The target was an XRE family transcriptional regulator from Cyanobacteriota.

Target sequence: MNTRMRIRQVKEVEIEGLGEQIKQARLNCSKSLEQICDEVGVSRTYWYDIEKETLKGALSIENLRKIEQVLSVDFGVTLVGESNA

Starting antibody Fv, numbered sequentially along each chain: VH: QVQLKESGPGLVAPSQSLSITCTVSGFSPDRFDDHWVRQPPGKGLEWLGVIFTYGFENYNSALMSRVSISKDNSKSQVFLKMKSLQTDDTAMYYCARIRPGIGGAEMSFQYWGQGTSVTVSS VL: QAVVTQESALTTSPGETVTLTCRSSTGAVREAHGANWVQEKPDHLFTGLIGGASNRLPGVPARFSGSLIGDKAALTITGAQTEDEAIYFCALLINGRWVFGGGTKLTVL

Backbone model:
């Protein structure tokens, strides 16, 4: 019998001050908040929760990379197992 | 110790394309954003663009239709390509590296290449 | 296109304190603009001095300091030395793009 079950393990890290850094990057960007949210694919409410660091869950690395691309900023966040492609 | 060295064609005819290679040597460099900057004779610096650690790019808005930046991490090389050159594209061309991040000691032009001269002339 | 403006030239003497400034056409220079100061010496030798408005880069002498003063970024050289004779560029990150100033030629007599 060659049956195995895989259990998902979620890795989260705490980054101090990332919400404020994202806010400052938005304020240094010529795009409107509406345009930024549309391009990232999040609601305005969710965006403010990012900036205020009041999200119920963690900000996904996928969404962080979308934010970096939309704002043209590298926040210097790297997670273990995240490869350059 | 990290070193950056640009290698380019030297002389280019008007309307032709430019390719410059920045070769990076040293250790622990995969957490930098790679930038290109030029300096026309007797003038100041002009930022051309960046390729970020994760492979997306941004460009000087006045030049973005003519400039592309790419990299090959396996060879530790960063590439600048620029099309439709004119005589006012004559400059020293530099690669530079910035530490990623937005506050503290981040976003620093810490490492500069020695530059390569490009003259656009018939 | 944003324009970053610096003094074109300044003269000082050894031992004096001199301040170079960096202004943006888009408004006040803030921390998010990530002000950088870069020194150019003869034969196109570029050395980073300051990043993030105030953070001295490794190996940079302590006489160099960066700050935000009023609406501008500033580079202060406390006790200037003859080897500080150089061109100093500031750079600001504006709307995801770096904009360099025209450079200040510092003469130390």
């Amino acid at each position: 019998m060659n049956t195995r079950m895989r259990i998902r393990q979620v890795k989260e890290v705490e980054i101090e001050g990332l919400g404020e850094q994202i806010k400052q990057a938005r304020l240094n960007c010529s795009k409107s908040l509406e345009q930024i949210c549309d391009e990232v694919g999040v609601s305005r409410t969710y965006w403010y929760d990012i900036e205020k660091e009041t999200l119920k869950g963690a900000l996904s690395i996928e969404n962080l990379r979308k934010i970096e691309q939309v704002l043209s900023v590298d926040f210097g966040v790297t997670l273990v197992g995240e490869s350059n492609a | 110790q990290v070193q950056l060295k640009e290698s380019g064609p030297g002389l280019v005819a008007p309307s032709q394309s430019l390719s410059i290679t920045c070769t990076v040597s040293g250790f622990s460099p995969d957490r930098f954003d790679d930038h290109w900057v030029r300096q026309p004779p007797g003038k100041g610096l002009e930022w051309l663009g960046v390729i970020f650690t994760y492979g997306f790019e941004n460009y000087n808005s006045a030049l973005m239709s003519r400039v592309s930046i790419s990299k090959d991490n396996s060879k530790s090389q960063v590439f600048l390509k620029m099309k439709s050159l004119q005589t006012d594209d004559t400059a020293m061309y530099y690669c530079a590296r910035i530490r990623p991040g937005i506050g503290g000691a981040e976003m620093s032009f810490q490492y500069w290449g020695q530059g390569t001269s490009v003259t656009v002339s018939s | 296109q944003a324009v970053v403006t610096q003094e074109s030239a300044l003269t000082t003497s050894p031992g004096e304190t001199v301040t170079l400034t960096c202004r943006s056409s888009t408004g006040a220079v803030r921390e998010a603009h990530g002000a950088n100061w870069v020194q150019e010496k003869p034969d196109h030798l570029f050395t980073g001095l300051i990043g993030g408005a105030s953070n001295r880069l490794p190996g940079v002498p302590a006489r160099f300091s960066g700050s935000l003063i009023g609406d501008k970024a500033a580079l202060t050289i406390t006790g200037a030395q003859t080897e500080d004779e150089a061109i100093y560029f500031c750079a600001l990150l504006i709307n995801g793009r770096w904009v360099f100033g025209g450079g200040t030629k510092l003469t130390v007599l």

All structures and binding effects described here were computed, not measured.

## Candidate 1

Heavy-chain F52M/Y54L with light-chain N95Q was far inferior to the starting design by the score. In CDR-H2, F52 had packed against target S72, V73 and D74, while Y54 had hydrogen-bonded to target R65, T78 and the V77 backbone. In CDR-L3, N95 had hydrogen-bonded to target N28 and S30. No reliable pose emerged, and the loss could not be assigned to one substitution. The starting design remained the template.

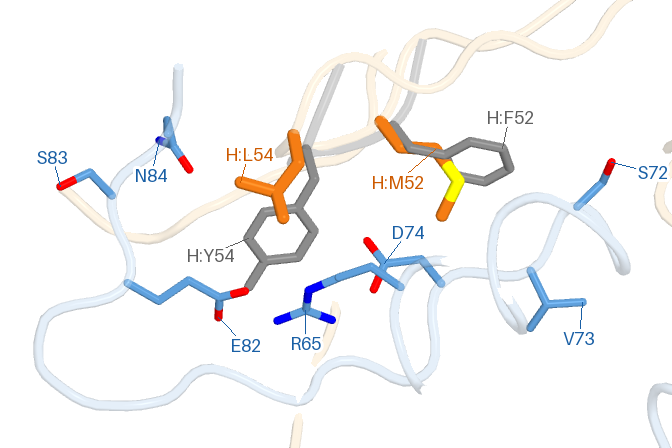
Heavy-chain F52M/Y54L overlaid on the template pose near target R65 and S72–D74, with old side chains gray, new ones orange and target residues blue. Only one of the repeated predictions is pictured each time, with dashes for its possible hydrogen bonds; only those that persist from model to model count as bonds in the text.

## Candidate 2

Light-chain A32L improved predicted binding. The CDR-L1 alanine had packed against target Q24, whereas leucine reached L27 and N28 and made a backbone hydrogen bond to N28. The larger nonpolar side chain probably covered more of this helix, outweighing the lost contact between heavy-chain I102 and target A25. This candidate became the template.

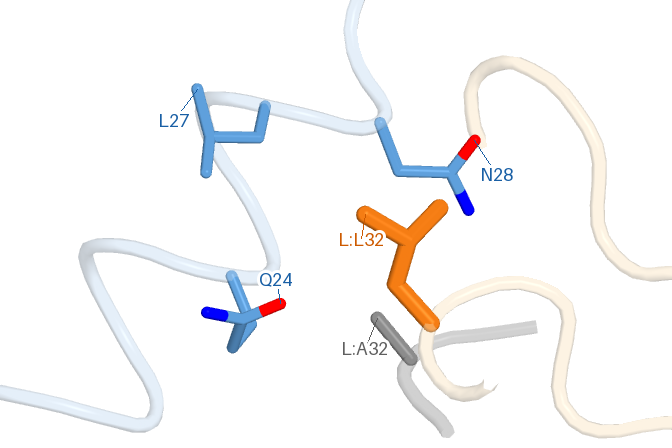
Light-chain A32L beside target Q24, L27 and N28.

## Candidate 3

Heavy-chain D33Q/P100L with light-chain I94T was computed to be strongly unfavorable. D33 in CDR-H1 had packed against target D74 despite their like charges, but glutamine only grazed it. In CDR-H3, leucine kept the proline's contact with target D74 but not with G76. Light-chain position 94 stayed marginal to target N28. Heavy-chain T53 gained a backbone hydrogen bond to D74 and G101 lost one. Poorer packing around D74 was a possible cause, although no substitution was isolated.

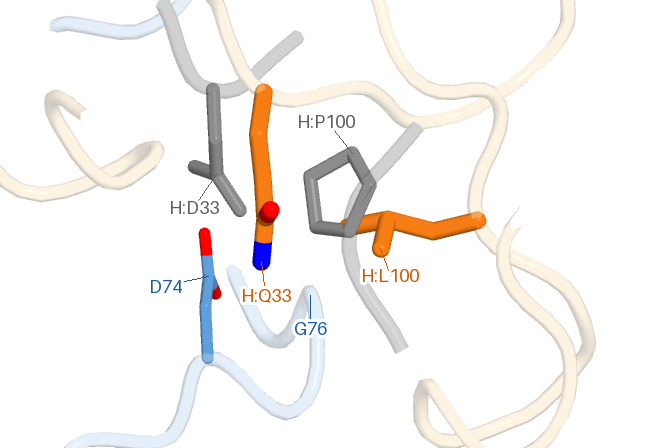
Heavy-chain D33Q/P100L beside target D74 and G76.

## Candidate 4

Heavy-chain F52W with light-chain L32K/L93V was predicted to destabilize the complex greatly, and the antibody could not be placed with confidence. Tryptophan may have crowded the target S72–D74 segment where phenylalanine had fitted. Lysine put a charge where leucine had packed against target L27 and N28, and the β-branched valine may have disturbed the backbone hydrogen bond from L93 to N28.

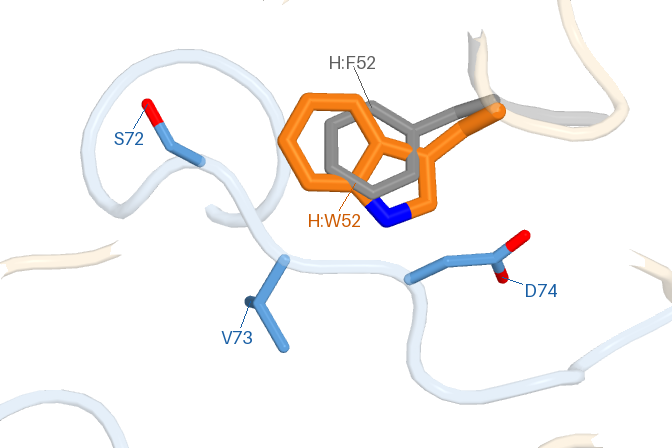
Heavy-chain F52W overlaid on the template pose beside target S72, V73 and D74.

## Candidate 5

Heavy-chain D33N left predicted binding essentially unchanged. Asparagine, similar in size to aspartate, replaced the like-charge contact with target D74 by a hydrogen bond. The apparently better chemistry brought no gain, suggesting that the repulsion had cost little. The substitution was not carried forward.

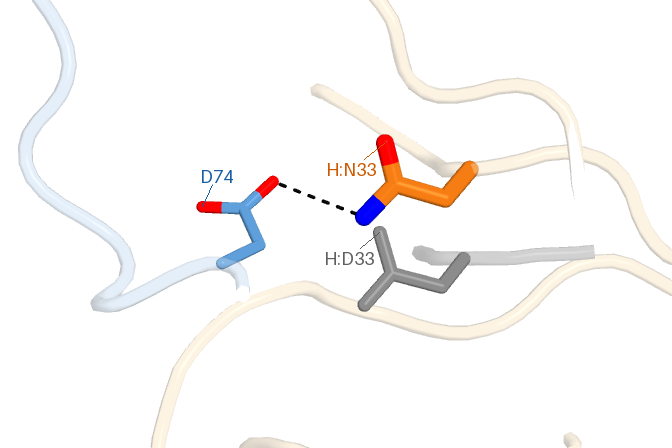
Heavy-chain D33N beside target D74.

## Candidate 6

Predicted binding fell sharply with heavy-chain R31Q/D33Y/Y54R, and no dependable pose was obtained. R31 had made only glancing contact with target T78 and N84. Tyrosine at 33 added considerable bulk next to target D74, and arginine at 54 put a positive charge where the ring had packed against target R65. Crowding and repulsion were both plausible but could not be separated.

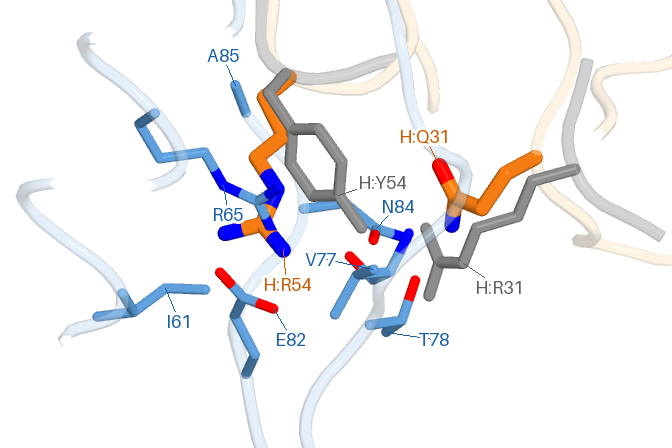
Heavy-chain R31Q/Y54R overlaid on the template pose near target R65, V77, T78 and N84.

## Candidate 7

Heavy-chain P100V was about level with the template by the score. Valine kept the packing against target D74 and gave up that against G76. Elsewhere in CDR-H3, G101 lost its backbone hydrogen bond to target D74 and I102 left Q21, while G103 and G104 bonded to the F75 backbone. The loop seemed to have traded one arrangement for an equivalent one, and the template was kept.

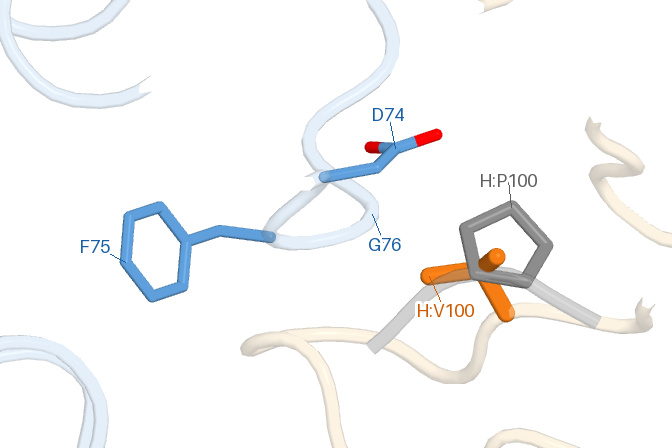
Heavy-chain P100V beside target D74, F75 and G76.

## Candidate 8

Heavy-chain G101S was computed to be highly unfavorable, with no well-defined binding pose. The glycine had hydrogen-bonded to the backbone of target D74, but candidate 7 had lost that bond without penalty. More likely, this part of CDR-H3 lacked room for a side chain or needed a backbone conformation that glycine adopts most readily.

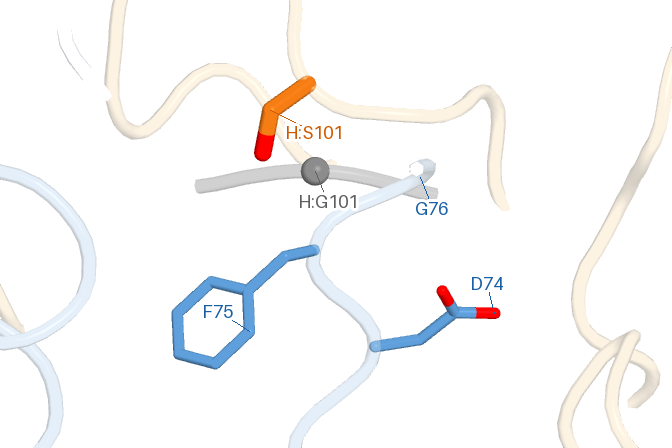
Heavy-chain G101S overlaid on the template pose beside target D74, F75 and G76.

## Candidate 9

Heavy-chain F52K/Y54D/F56R greatly reduced predicted binding and left the pose uncertain. The original CDR-H2 rings had packed against target S72–D74, R65 and Q69, respectively. Although the target offered charged residues here, charged replacements apparently could not make up for the broad aromatic surfaces.

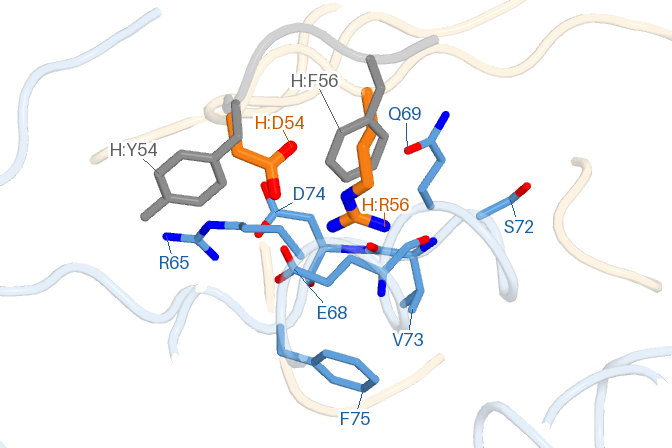
Heavy-chain Y54D/F56R overlaid on the template pose near target R65, E68 and Q69.

## Candidate 10

Heavy-chain R31D/Y54L with light-chain L32Y was far inferior by the score and gave no trustworthy complex. Leucine at 54 lacked the hydroxyl available for hydrogen bonding around target R65, V77 and T78. Aspartate reversed the charge of a residue at the edge of the contact, and tyrosine enlarged the side chain facing target L27 and N28. Any of these could have contributed.

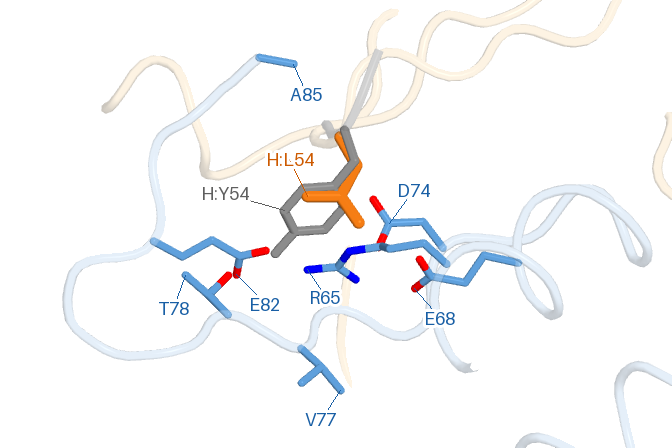
Heavy-chain Y54L overlaid on the template pose near target R65, V77 and T78.

## Candidate 11

Heavy-chain Y54D was predicted to destabilize the complex severely, and no confident placement was found. This single substitution isolated the importance of the tyrosine. Aspartate might in principle have paired with target R65, but it was probably too short to reproduce the ring's packing there or the hydrogen bonds to T78 and the V77 backbone.

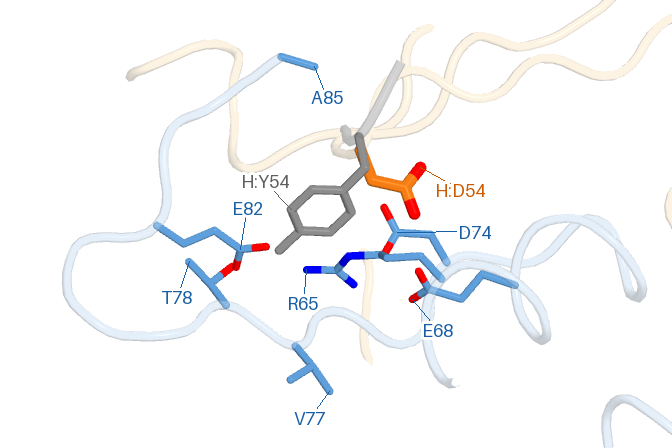
Heavy-chain Y54D overlaid on the template pose near target R65, V77, T78 and E82.

## Candidate 12

With heavy-chain Y54E/N58M/G101F, predicted binding was much reduced and the pose was unresolved. Glutamate offered more reach toward target R65 than aspartate but still no ring. Methionine replaced a small polar residue that had packed against target S72, and phenylalanine occupied the glycine position beside D74. The result was consistent with the single substitutions at 54 and 101 and said little about 58.

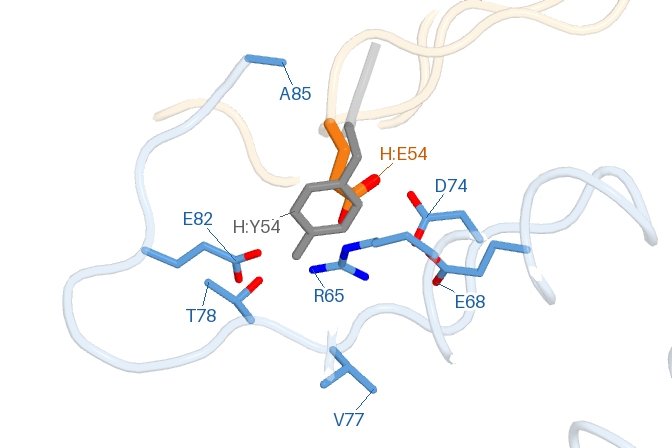
Heavy-chain Y54E overlaid on the template pose near target R65, E68 and E82.

## Candidate 13

Heavy-chain Y54L/G101F with light-chain I94H was computed to be very unfavorable, again without a credible pose. It removed both the tyrosine against target R65 and the glycine against D74, each already sensitive on its own. Light-chain I94 had scarcely contacted target N28, and the effect of histidine could not be distinguished.

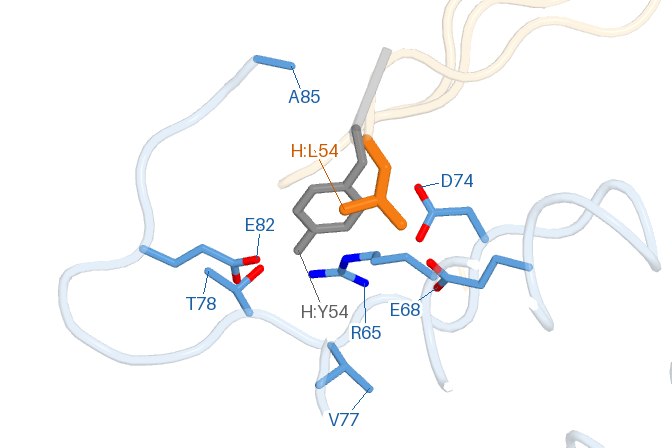
Heavy-chain Y54L overlaid on the template pose near target R65, D74, V77 and T78.

## Candidate 14

Heavy-chain N58T/P100V/A105L was superior to the template by the score. Threonine in CDR-H2 kept the packing against target S72 and added a hydrogen bond to it. In CDR-H3, leucine reached target Q21, whereas alanine had made no stable contact, and valine packed against D74 but no longer G76.

As in candidate 7, heavy-chain G103 bonded to the target F75 backbone, G101 lost its bond to D74 and I102 left Q21. Heavy-chain D30 gained a backbone hydrogen bond to target N84, and R31 came near the like-charged R65. Because P100V alone had been neutral, the gain probably came from N58T, A105L or the combination. This candidate became the template, retaining light-chain A32L.

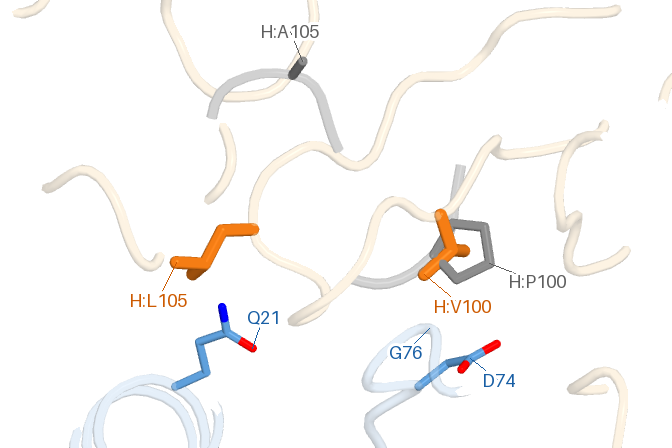
Heavy-chain P100V/A105L beside target Q21, D74 and G76.

## Candidate 15

Heavy-chain D33H reduced predicted binding drastically, and no reliable pose remained. Like asparagine, histidine removed the negative charge beside target D74, but it introduced a bulkier ring. Together with the glutamine- and tyrosine-containing candidates, this suggested that size mattered more than charge here.

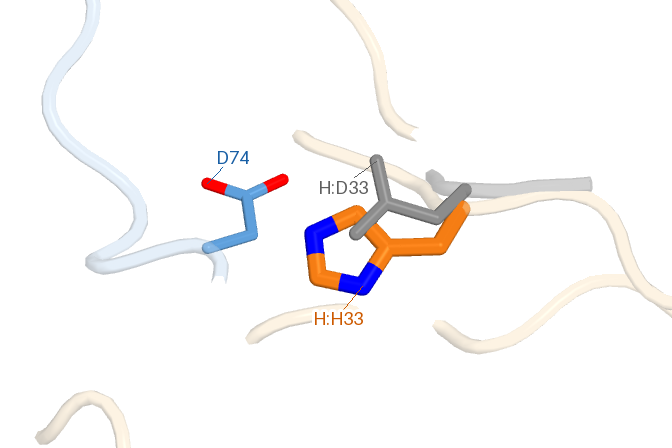
Heavy-chain D33H overlaid on the template pose beside target D74.

## Candidate 16

Heavy-chain D30S was predicted to destabilize the complex substantially. The CDR-H1 aspartate had hydrogen-bonded through its backbone to target N84, which serine hardly reached, and heavy-chain F32 also lost its backbone bond to N84. Since these were main-chain interactions, the aspartate side chain may have acted indirectly by shaping the loop.

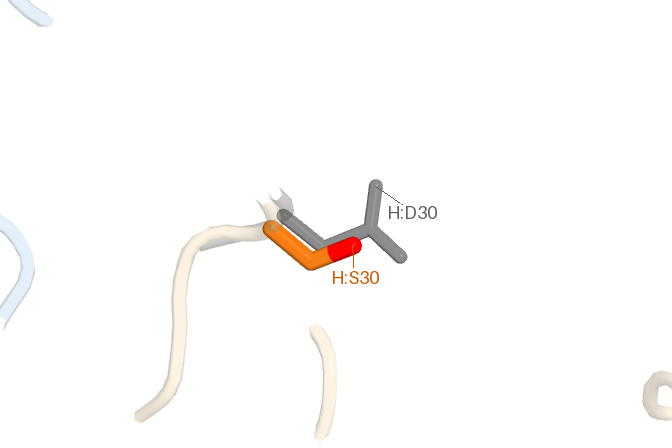
Heavy-chain D30S, with no target residue close enough to be drawn.

## Candidate 17

Light-chain G96S was far inferior to the template by the score. The CDR-L3 glycine had only brushed target N28, L71 and S72. Serine formed hydrogen bonds with the backbones of N28 and L71, while light-chain N95 lost its packing against target C29. These contacts did not explain so large a penalty, although strain in the loop was possible.

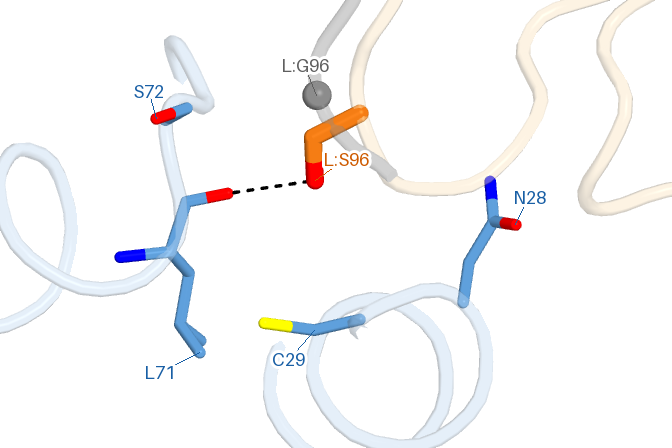
Light-chain G96S beside target N28, C29, L71 and S72.

## Final design

Candidate 14 was the best design overall, carrying heavy-chain N58T/P100V/A105L and light-chain A32L. It was far superior to the starting design by the score, and its interface was predicted with moderate confidence.

Final sequence: VH: QVQLKESGPGLVAPSQSLSITCTVSGFSPDRFDDHWVRQPPGKGLEWLGVIFTYGFETYNSALMSRVSISKDNSKSQVFLKMKSLQTDDTAMYYCARIRVGIGGLEMSFQYWGQGTSVTVSS VL: QAVVTQESALTTSPGETVTLTCRSSTGAVRELHGANWVQEKPDHLFTGLIGGASNRLPGVPARFSGSLIGDKAALTITGAQTEDEAIYFCALLINGRWVFGGGTKLTVL

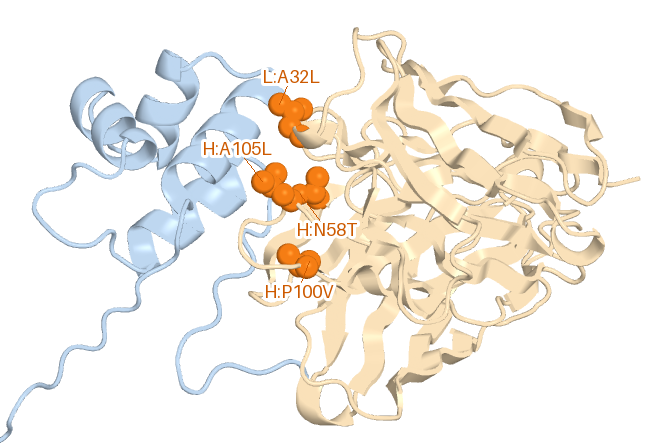
The final complex, with the target pale blue, the antibody pale orange and side chains differing from the start as orange spheres.

The predictions favored an aromatic CDR-H2 against the target stretch from R65 to V77. Heavy-chain Y54 had the clearest support, and in the final model it hydrogen-bonded to target R65, E82 and the V77 backbone. Heavy-chain F52 and F56 supplied packing, although neither was varied alone. Around target D74, the predictions favored a compact aspartate or asparagine at heavy-chain 33, proline or valine at 100 and glycine at 101, and heavy-chain R31 formed a salt bridge to D74 in the final model. Heavy-chain D30 was preferred to serine near target N84.

Along the target helix from Q21 to N28, leucine was favored at light-chain 32 and, in combination with other substitutions, at heavy-chain 105. That combination also placed a small hydrogen-bonding threonine at heavy-chain 58, against target S72. Light-chain L93 and N95 provided hydrogen bonds in the target N28–S30 region. The predictions argued against replacing the CDR-H2 rings with charged residues, enlarging heavy-chain 33, or adding side chains at heavy-chain G101 or light-chain G96, even where new hydrogen bonds could form.